Biochemist: A helix-borne tyrosine stands out at this site, with several binder side chains gathered around it. The target is a PRISE-like Rossmann-fold domain-containing protein from Alphaproteobacteria.

Target sequence: MKKTALVVGATGVSGRALIDHLDKQPDWSVIGVSRKPPYFPTKARFVSADLMDPRSCEENLGGLSEVTHVFYTAYLDNKVIAETRAPNARMFENFLPVIEKAAPNLQHVCLLQGTKYYGQYLGPFKTPAKESDPRISVPHFYYDQQDLVMKSSEGKGWSWSAARPHVICGFALGNPLNLITTIATYATLLKEMGEPFTFPGKPGAFTSIYQATDAALLARAMVWMSTTPDCANEAFNITNGDFFRYQNLWPVFARHFGLEPGGVETVDMPSRMAGKEKLWDEIVAKHGLQKHPLSQLVNWNFANYAFSNDWDVMSDTTKCRKFGFLEFIDSEEMFLDQFRYLQSEKIVP

Starting minibinder: DSIWFFANLDIFSEEEIRELEALAKKLKRNGGDLSLFFGSSDDDSDFGSFVNLSVNADSLSEEDLREIEALLRRFKRKYGPRVSFF

Backbone model:
Amino acid sequence: MKKTALVVGATGVSGRALIDHLDKQPDWSVIGVSRKPPYFPTKARFVSADLMDPRSCEENLGGLSEVTHVFYTAYLDNKVIAETRAPNARMFENFLPVIEKAAPNLQHVCLLQGTKYYGQYLGPFKTPAKESDPRISVPHFYYDQQDLVMKSSEGKGWSWSAARPHVICGFALGNPLNLITTIATYATLLKEMGEPFTFPGKPGAFTSIYQATDAALLARAMVWMSTTPDCANEAFNITNGDFFRYQNLWPVFARHFGLEPGGVETVDMPSRMAGKEKLWDEIVAKHGLQKHPLSQLVNWNFANYAFSNDWDVMSDTTKCRKFGFLEFIDSEEMFLDQFRYLQSEKIVP
Amino acid sequence: DSIWFFANLDIFSEEEIRELEALAKKLKRNGGDLSLFFGSSDDDSDFGSFVNLSVNADSLSEEDLREIEALLRRFKRKYGPRVSFF
């Protein structure tokens, strides 16, 4: 039977990974929703809609009668002032009724969540986090979206699910808030400067337990839960399945890029890396790299935040394994493979 | 002589965000060398939305420095490990 996926947030790291995966599947047709055109080759049809505008949703999404599965990965990118709960809840509130009315054969709506569901961002929390853990008392748009999809699906012919990853790792061109490109460009610049590969974040971020999620693994898991009947109306932690500490990975990264490993040197990264655009352009010319300005690959403000989590972050992934999703990825191998991808594509040397 | 502050933006009330933003604008008008950045990842990948404030403390008057430090220390007292303040 032919299935039609509606990937909302189609040009983000997760949306791209979903489309890349679904494009390889002969029984899927794909519709991507994004304000921006695709920056990657794809068979997917793209539709533009302003999810904050109910009329835009009706006009641009109201005719999508062929949709059977929704993968909702959208979020509001507000570069002036970031206020996430109300706008993100509103976007889904505008979206869901339109698609439900438009698509008589709707079977499933899969939400993208994360460890914020468990209060990861509020300081130390219960680890390992389990899907059976109660919600925290602090409001979050994950709860708003989940409550809406649960209420809307009651007594209907379609079901919902939610994926709860941590740190989604993949490549999306023009998205400089990206851990992989941040590490790779940082290493490249330090190598050119003749400096040791120091960890620029907090000492506790170097030593605490952390975890990551390969974007391709997440995409496979989201499709799996959307097409597996036993996963209906369930939430799942989806991560690589292992844990790491930067103290153990940082020397591995240093070796990969050909640097001497350094210890912790907590610094303000925007200040530390100020004015390196010309050096980057020189590196691009020297190594015959694709001509991307540094600002398309990294935002050093993000680096401060990315290396600031100094408490343990651990998810229990037993549930998805019991339900039949058995994939694991070695996070060290994931980082190295993604660095090699950037190198092979001439994004970094 | 740098001050920097960063946190997950979701912990703050709208009023607290406006307060920080208003103070940063005031300090810039007074000739302060600082940057305030709000960002979010594409997929809310639990990096999510964040705030980063970097201040060249030497660029501020003593009064302005006391004002920004008081605000950031108040946030540190209220939110503890959820904020980073150096």
């Amino acid at each position: 039977m032919k299935k039609t996926a509606l990937v909302v947030g189609a040009t983000g790291v997760s949306g791209r990974a979903l489309i890349d995966h679904l494009d390889k599947q002969p029984d899927w047709s794909v519709i991507g929703v994004s304000r921006k055109p695709p920056y990657f080759p794809t068979k997917a049809r793209f539709v533009s809609a302003d999810l904050m505008d109910p009329r835009s949703c009706e006009e641009n999404l109201g005719g999508l009668s062929e949709v059977t599965h929704v993968f909702y990965t959208a979020y509001l990118d507000n570069k002036v002032i970031a206020e996430t709960r109300a706008p993100n809840a509103r976007m889904f509130e505008n979206f869901l009724p339109v698609i439900e009315k438009a698509a008589p054969n709707l079977q499933h709506v899969c939400l993208l969540q994360g460890t914020k569901y468990y209060g990861q961002y509020l300081g130390p929390f219960k680890t390992p986090a389990k899907e059976s853990d109660p919600r925290i008392s602090v409001p979050h748009f994950y709860y708003d979206q989940q409550d809406l999809v649960m209420k809307s699906s009651e007594g209907k012919g379609w079901s919902w699910s939610a994926a709860r990853p941590h740190v989604i790792c993949g490549f999306a061109l023009g998205n400089p808030l990206n851990l992989i490109t941040t590490i790779a460009t940082y290493a490249t610049l330090l190598k050119e400067m003749g400096e040791p590969f120091t960890f620029p974040g907090k000492p506790g971020a170097f030593t605490s337990i952390y975890q990551a999620t390969d974007a391709a693994l997440l995409a496979r898991a989201m499709v799996w839960m959307s097409t597996t009947p036993d996963c209906a109306n369930e939430a799942f932690n989806i991560t690589n399945g292992d844990f790491f500490r930067y103290q153990n990975l940082w020397p591995v990264f240093a070796r990969h890029f050909g640097l001497e490993p350094g210890g912790v040197e907590t610094v303000d990264m925007p200040s530390r890396m100020a004015g390196k655009e010309k050096l980057w352009d020189e590196i691009v010319a020297k190594h015959g790299l694709q001509k991307h300005p540094l600002s398309q690959l990294v935002n050093w403000n993000f680096a401060n935040y990315a290396f600031s989590n100094d408490w343990d972050v651990m998810s229990d992934t037993t549930k998805c394994r019991k339900f039949g999703f058995l994939e694991f990825i070695d996070s060290e191998e994931m980082f190295l493979d993604q660095f090699r991808y950037l190198q092979s594509e001439k994004i970094v040397p | 002589d740098s001050i920097w502050f960063f946190a997950n933006l979701d912990i703050f009330s709208e009023e607290e965000i406006r307060e920080l933003e208003a103070l940063a604008k005031k300090l810039k008008r007074n000739g302060g060398d600082l940057s305030l950045f709000f960002g979010s990842s594409d997929d809310d990948s639990d990096f999510g939305s964040f705030v980063n404030l970097s201040v060249n403390a030497d660029s501020l008057s003593e009064e302005d420095l006391r004002e920004i430090e008081a605000l950031l220390r108040r946030f540190k007292r209220k939110y503890g490990p959820r904020v980073s303040f150096f």

Structural biologist: That is the target's Y305. Every structure and binding outcome here is a computed estimate, and none has been measured.

Biochemist: Each design makes swaps in the incumbent, the best binder so far. Does E14H+S49V+N52S attach better than the start?

Structural biologist: No, it is predicted to attach far less well. Binder N52 originally hydrogen-bonds to the target's N301 and N304, which a shorter serine may struggle to span. No reliable pose emerges, though, so the cause stays open.

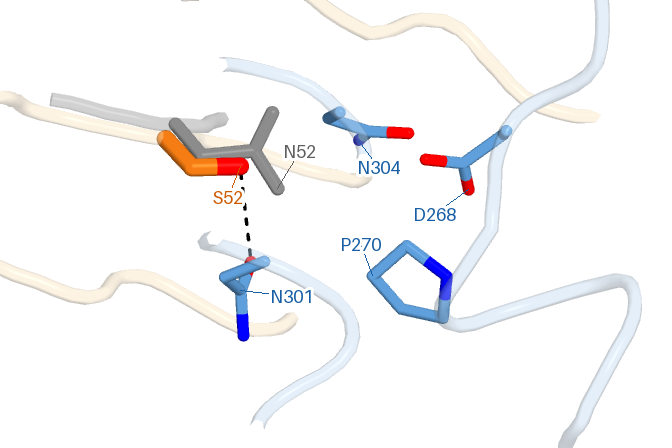
N52S near target D268, N301 and N304, with the old side chain gray, the new one orange and target residues blue. The close-ups each come from a single predicted structure, whose polar contacts are dashed; the text follows the consensus of the predictions, so the two can differ.

Biochemist: Does F37H+S41V+N52S make the binder stickier?

Structural biologist: No, far less sticky in the prediction. S52 keeps the hydrogen bond to target N301 but loses N304. H37 trades packing against target N299 for a hydrogen bond, and V41 rests on target L177. Losing N304 may matter, but it isn't isolated.

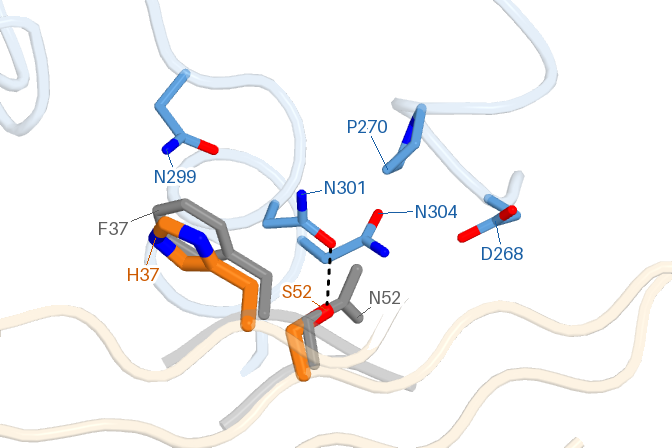
N52S and F37H near target N299, N301 and N304.

Biochemist: Does W4R+N8M+F37S improve affinity?

Structural biologist: No, predicted affinity is far poorer, with no trustworthy pose. The swaps remove a tryptophan lying across target T266, V267 and D268, an amide bonded to target Y305, and a ring against target N299 and N301. Any could be responsible.

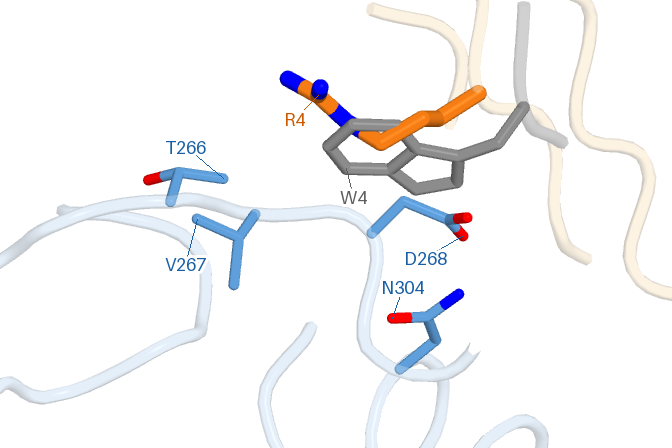
W4R near target T266, V267 and D268.

Biochemist: Does D46E+N52Q tighten or loosen the modelled complex?

Structural biologist: It loosens it. Binder D46 hydrogen-bonds to the target's T115 and H166, and to the backbone of T115 and K116. Glutamate gives that up and reaches target Y210 instead. Q52 shifts a hydrogen bond from target N301 to D268. Both side chains may simply be too long.

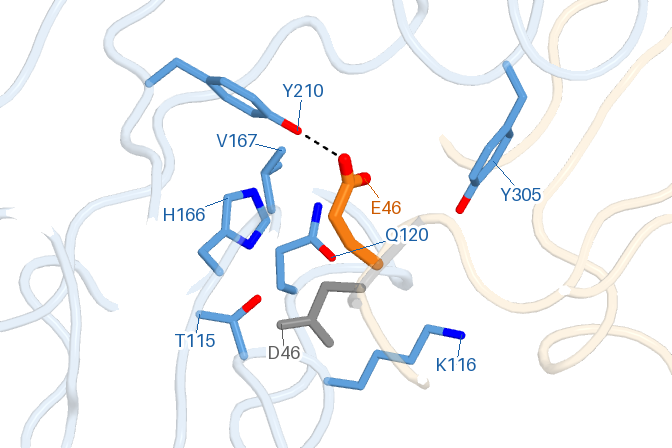
D46E near target T115, K116, H166 and Y210.

Biochemist: Is F6V+F47M beneficial, detrimental or neutral?

Structural biologist: Beneficial by prediction, so it becomes the incumbent. V6 still sits against target N304 and Y305, though no longer S308. M47 keeps the old ring's contacts with target V167, F302, Y305 and A306, dropping L179. Flexible methionine may fit this largely hydrophobic pocket more comfortably, but the pair shares the credit.

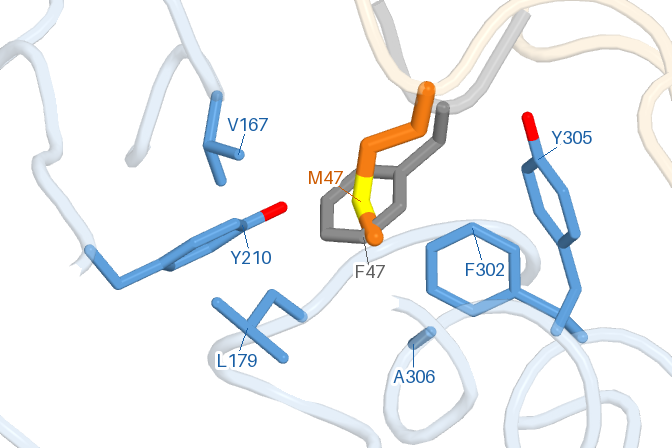
F47M among target V167, L179, F302, Y305 and A306.

Biochemist: With D43V+F86H, does the binder attach better?

Structural biologist: No, about as before in the model, so the incumbent stays. V43 gives up hydrogen bonds to target V13 and S14 and lies against V13 and N178. H86 only grazes target K202, where phenylalanine leaned on K202 and T266. The lost contacts seem dispensable, unless the effects offset each other.

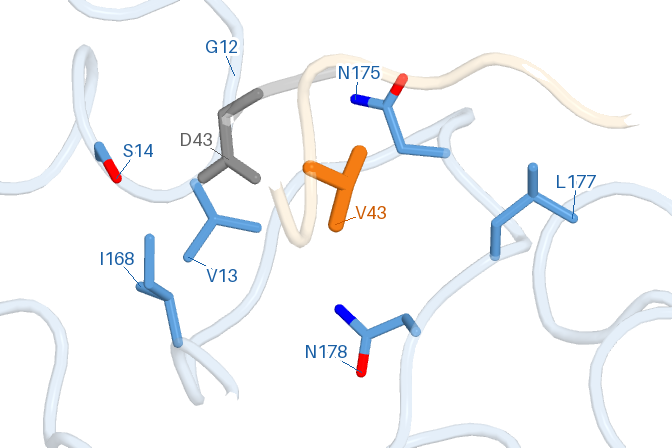
D43V near target V13, S14 and N178.

Biochemist: Is F38P+M47L+F50Q stickier?

Structural biologist: No, it is expected to be far less sticky, and its placement is uncertain. Glutamine replaces a ring nestled among target L177, N301, F302 and Y305. Proline may disrupt a binder strand, and branched leucine may not fit where methionine does. These possibilities can't be separated.

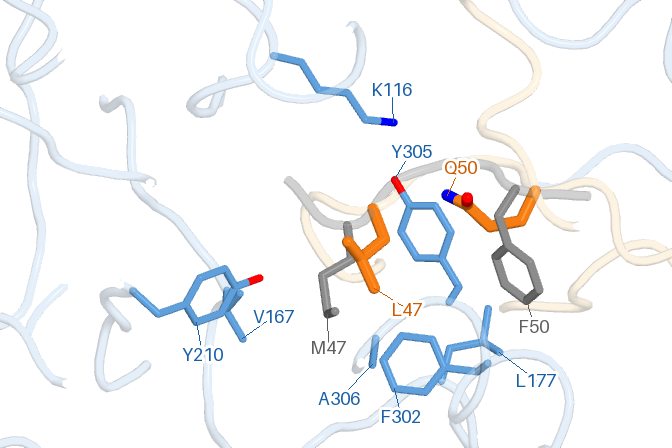
M47L and F50Q near target V167, L177, F302 and Y305.

Biochemist: Does F12D give better affinity?

Structural biologist: No, computed affinity is poorer. Neither residue holds a lasting contact with the target, so the cause may be indirect, perhaps a shift in the binder's loop. Elsewhere, binder W4 loses target T266 and binder D42 loses its salt bridge to target K36.

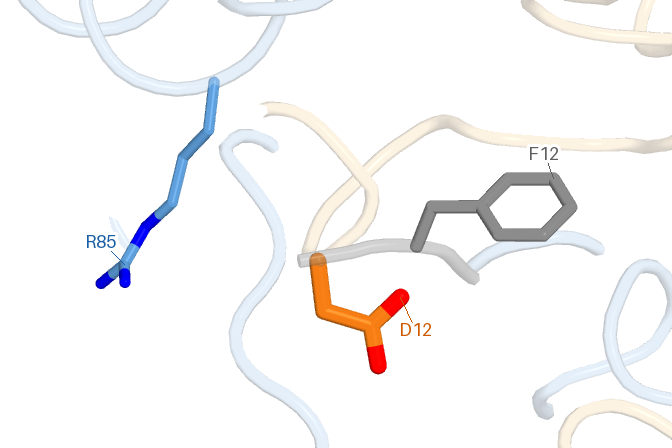
F12D with target R85.

Biochemist: In the model, does S45P tighten or loosen the complex?

Structural biologist: It tightens it, giving a new incumbent. Serine only brushes target Y142 and I168, whereas proline packs against target Y75 and Y142. Binder D44 also gains a hydrogen bond to the backbone of target I168. Proline suits aromatic neighbors and may stiffen the loop just ahead of binder D46.

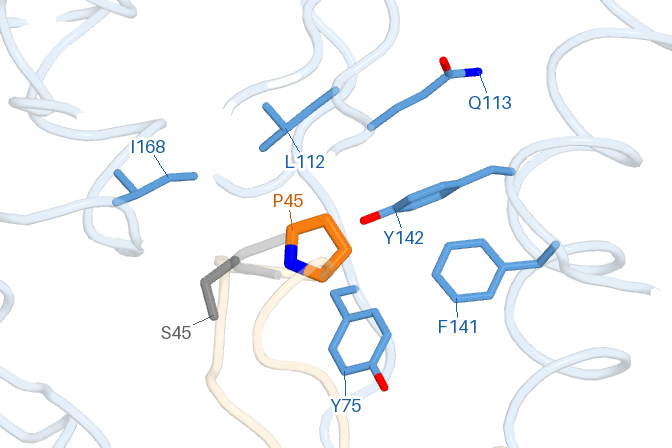
S45P near target Y75, Y142 and I168.

Biochemist: Which label fits D10E+S40D+P81R?

Structural biologist: Beneficial, as computed, and all are carried forward. E10 keeps the salt bridge to target K116 and hydrogen bonds to T84 and H140, adding packing against K116. D40 exchanges a bond to target L76's backbone for a salt bridge with K79. R81 stays against target P124 and pairs with D310. Complementary charges plausibly help, though no swap is isolated.

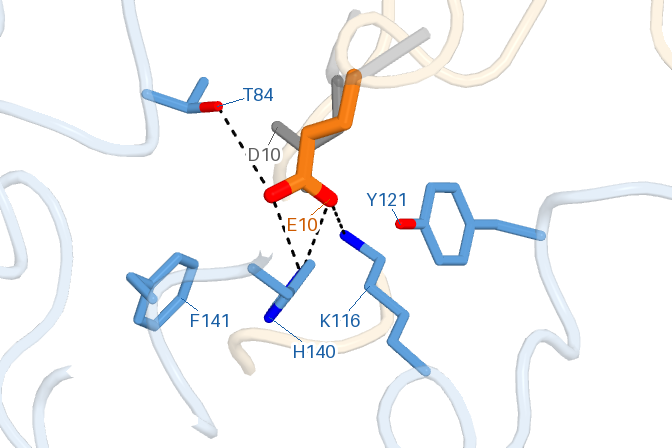
D10E near target T84, K116, Y121 and H140.

Biochemist: Does A7S+D42N attach better?

Structural biologist: No, predicted attachment is about the same, and the incumbent stands. Binder position 7 skims target Y305 either way. N42 removes a negative charge near target D77, but binder N8 loses its hydrogen bond to Y305, and binder E10 its bond to target T84. Gains and losses may cancel.

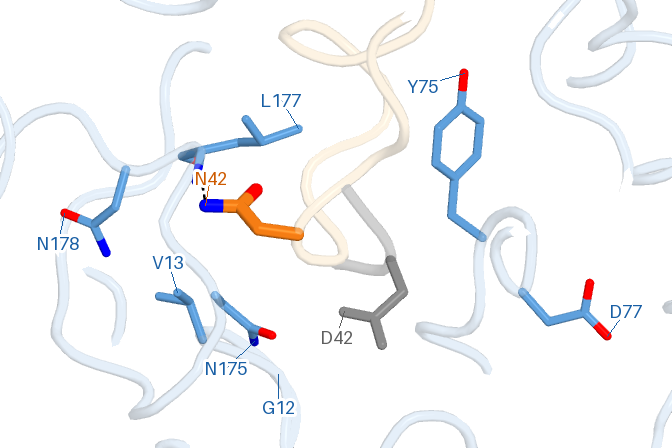
D42N near target D77 and N175.

Biochemist: Does E10F+D46Y+F50W make it stickier?

Structural biologist: No, far less sticky in the model. F10 cannot form the salt bridge to target K116. Y46 abandons the aspartate's hydrogen-bond network and, like glutamate earlier, reaches target Y210. W50 loses target L177. Rings look like poor substitutes for these acids, though the blame is shared.

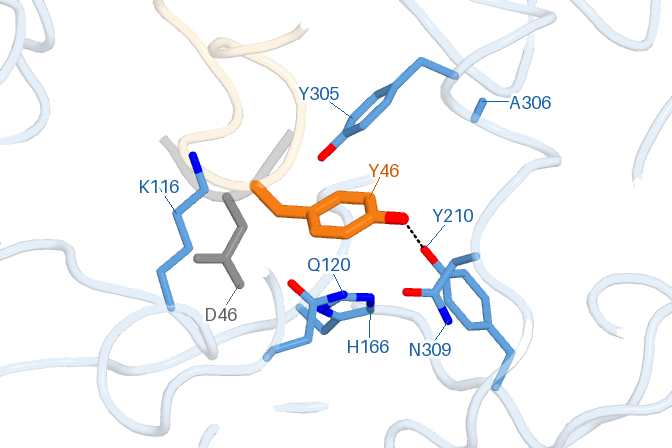
D46Y near target K116, H166 and Y210.

Biochemist: Does N52I improve affinity?

Structural biologist: No, predicted affinity is poorer. Isoleucine still touches target N301 but cannot hydrogen-bond to it or to N304. Asparagine both donates and accepts, suiting those amides. This lone swap supports the idea that serine and glutamine also suffer from missing one of those partners.

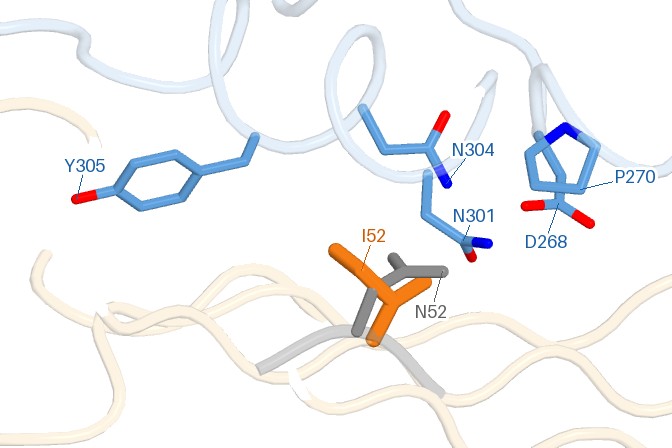
N52I near target N301 and N304.

Biochemist: Does F50V+R82L+S84D tighten or loosen things?

Structural biologist: It greatly loosens the modelled complex. V50 reaches only target Y305, losing L177, N301 and F302. L82 drops the hydrogen bond to target L122's backbone while touching W311. D84 gains a salt bridge to target K202, but binder D40 loses its own to K79. An underfilled pocket around binder position 50 is a plausible contributor.

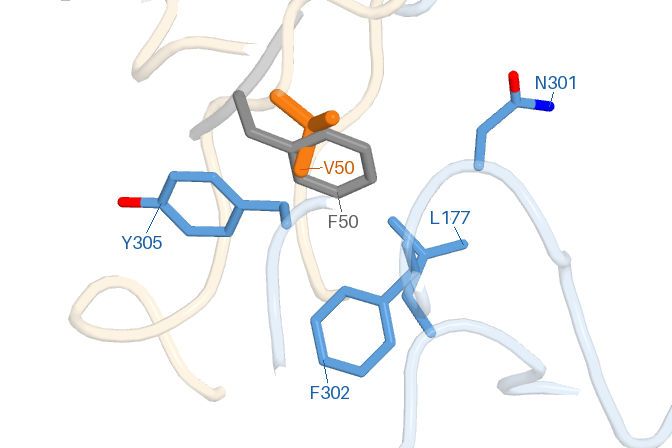
F50V near target L177, N301, F302 and Y305.

Biochemist: How would you label E10D+S41A+S54N?

Structural biologist: Strongly detrimental, by prediction. D10 retains the polar contacts but no longer packs against target K116. A41 nearly leaves target L177, and N54 still bonds to target D268. Binder D46 and M47 lose packing against target H166 and Y305, respectively. Such modest changes don't readily explain so large a drop.

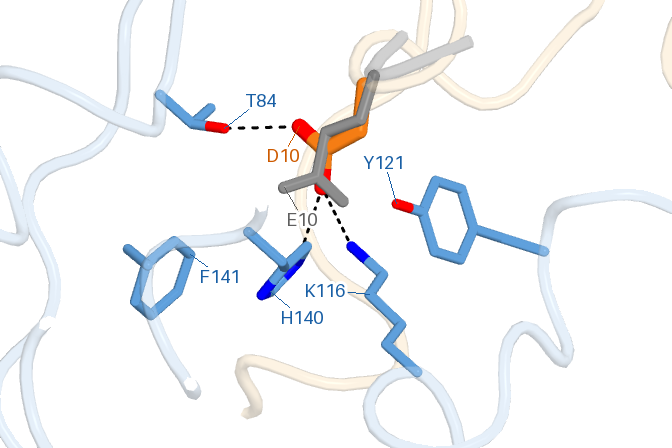
E10D near target T84, K116, Y121 and H140.

Biochemist: Does D42H+R82E attach better?

Structural biologist: No, it is expected to attach less well. H42 removes the acid near target D77 but makes little contact. E82 lies against target L122 and G123, yet cannot donate arginine's hydrogen bond to the L122 backbone. Binder D40 again loses its salt bridge to target K79. Either swap could contribute.

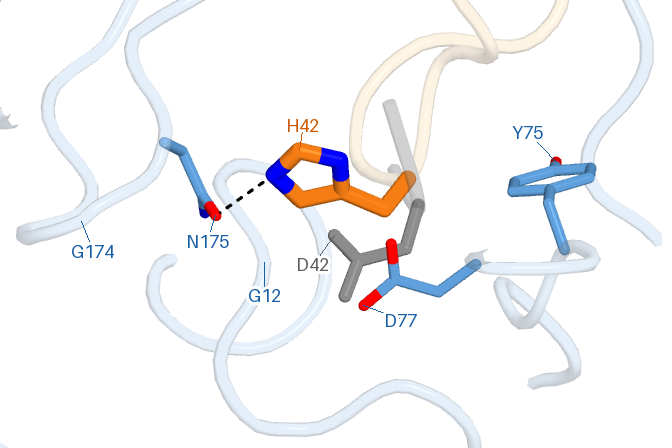
D42H near target Y75 and D77.

Biochemist: Which design is best overall?

Structural biologist: The one combining F6V+F47M, S45P and D10E+S40D+P81R. It is predicted to bind far better than the start, with a confidently modelled interface.

Final sequence: DSIWFVANLEIFSEEEIRELEALAKKLKRNGGDLSLFFGDSDDDPDMGSFVNLSVNADSLSEEDLREIEALLRRFKRKYGRRVSFF

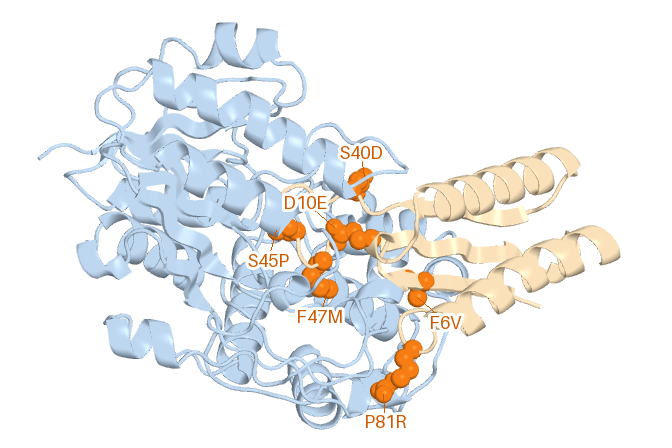
The final complex, with the target pale blue, the binder pale orange and side chains that differ from the start as orange spheres.

Biochemist: So what does this target want from a binder?

Structural biologist: The predictions favor nonpolar V6, M47 and F50 around target Y305, and P45 against target Y75 and Y142. They favor short, acidic D46 beside target T115 and H166, and the N52 amide between target N301 and N304. Binder E10, D40 and R81 complement target K116, K79 and D310. The best design also keeps W4's broad ring and R82's hydrogen-bond donor.

They disfavor a hydrophobe at binder position 52 and an acid at 12. Less certainly, since those swaps come in groups, they argue against lengthening D46, resizing F50 or N52, or replacing R82. Extra salt bridges appear useful only while the central packing and hydrogen bonds survive.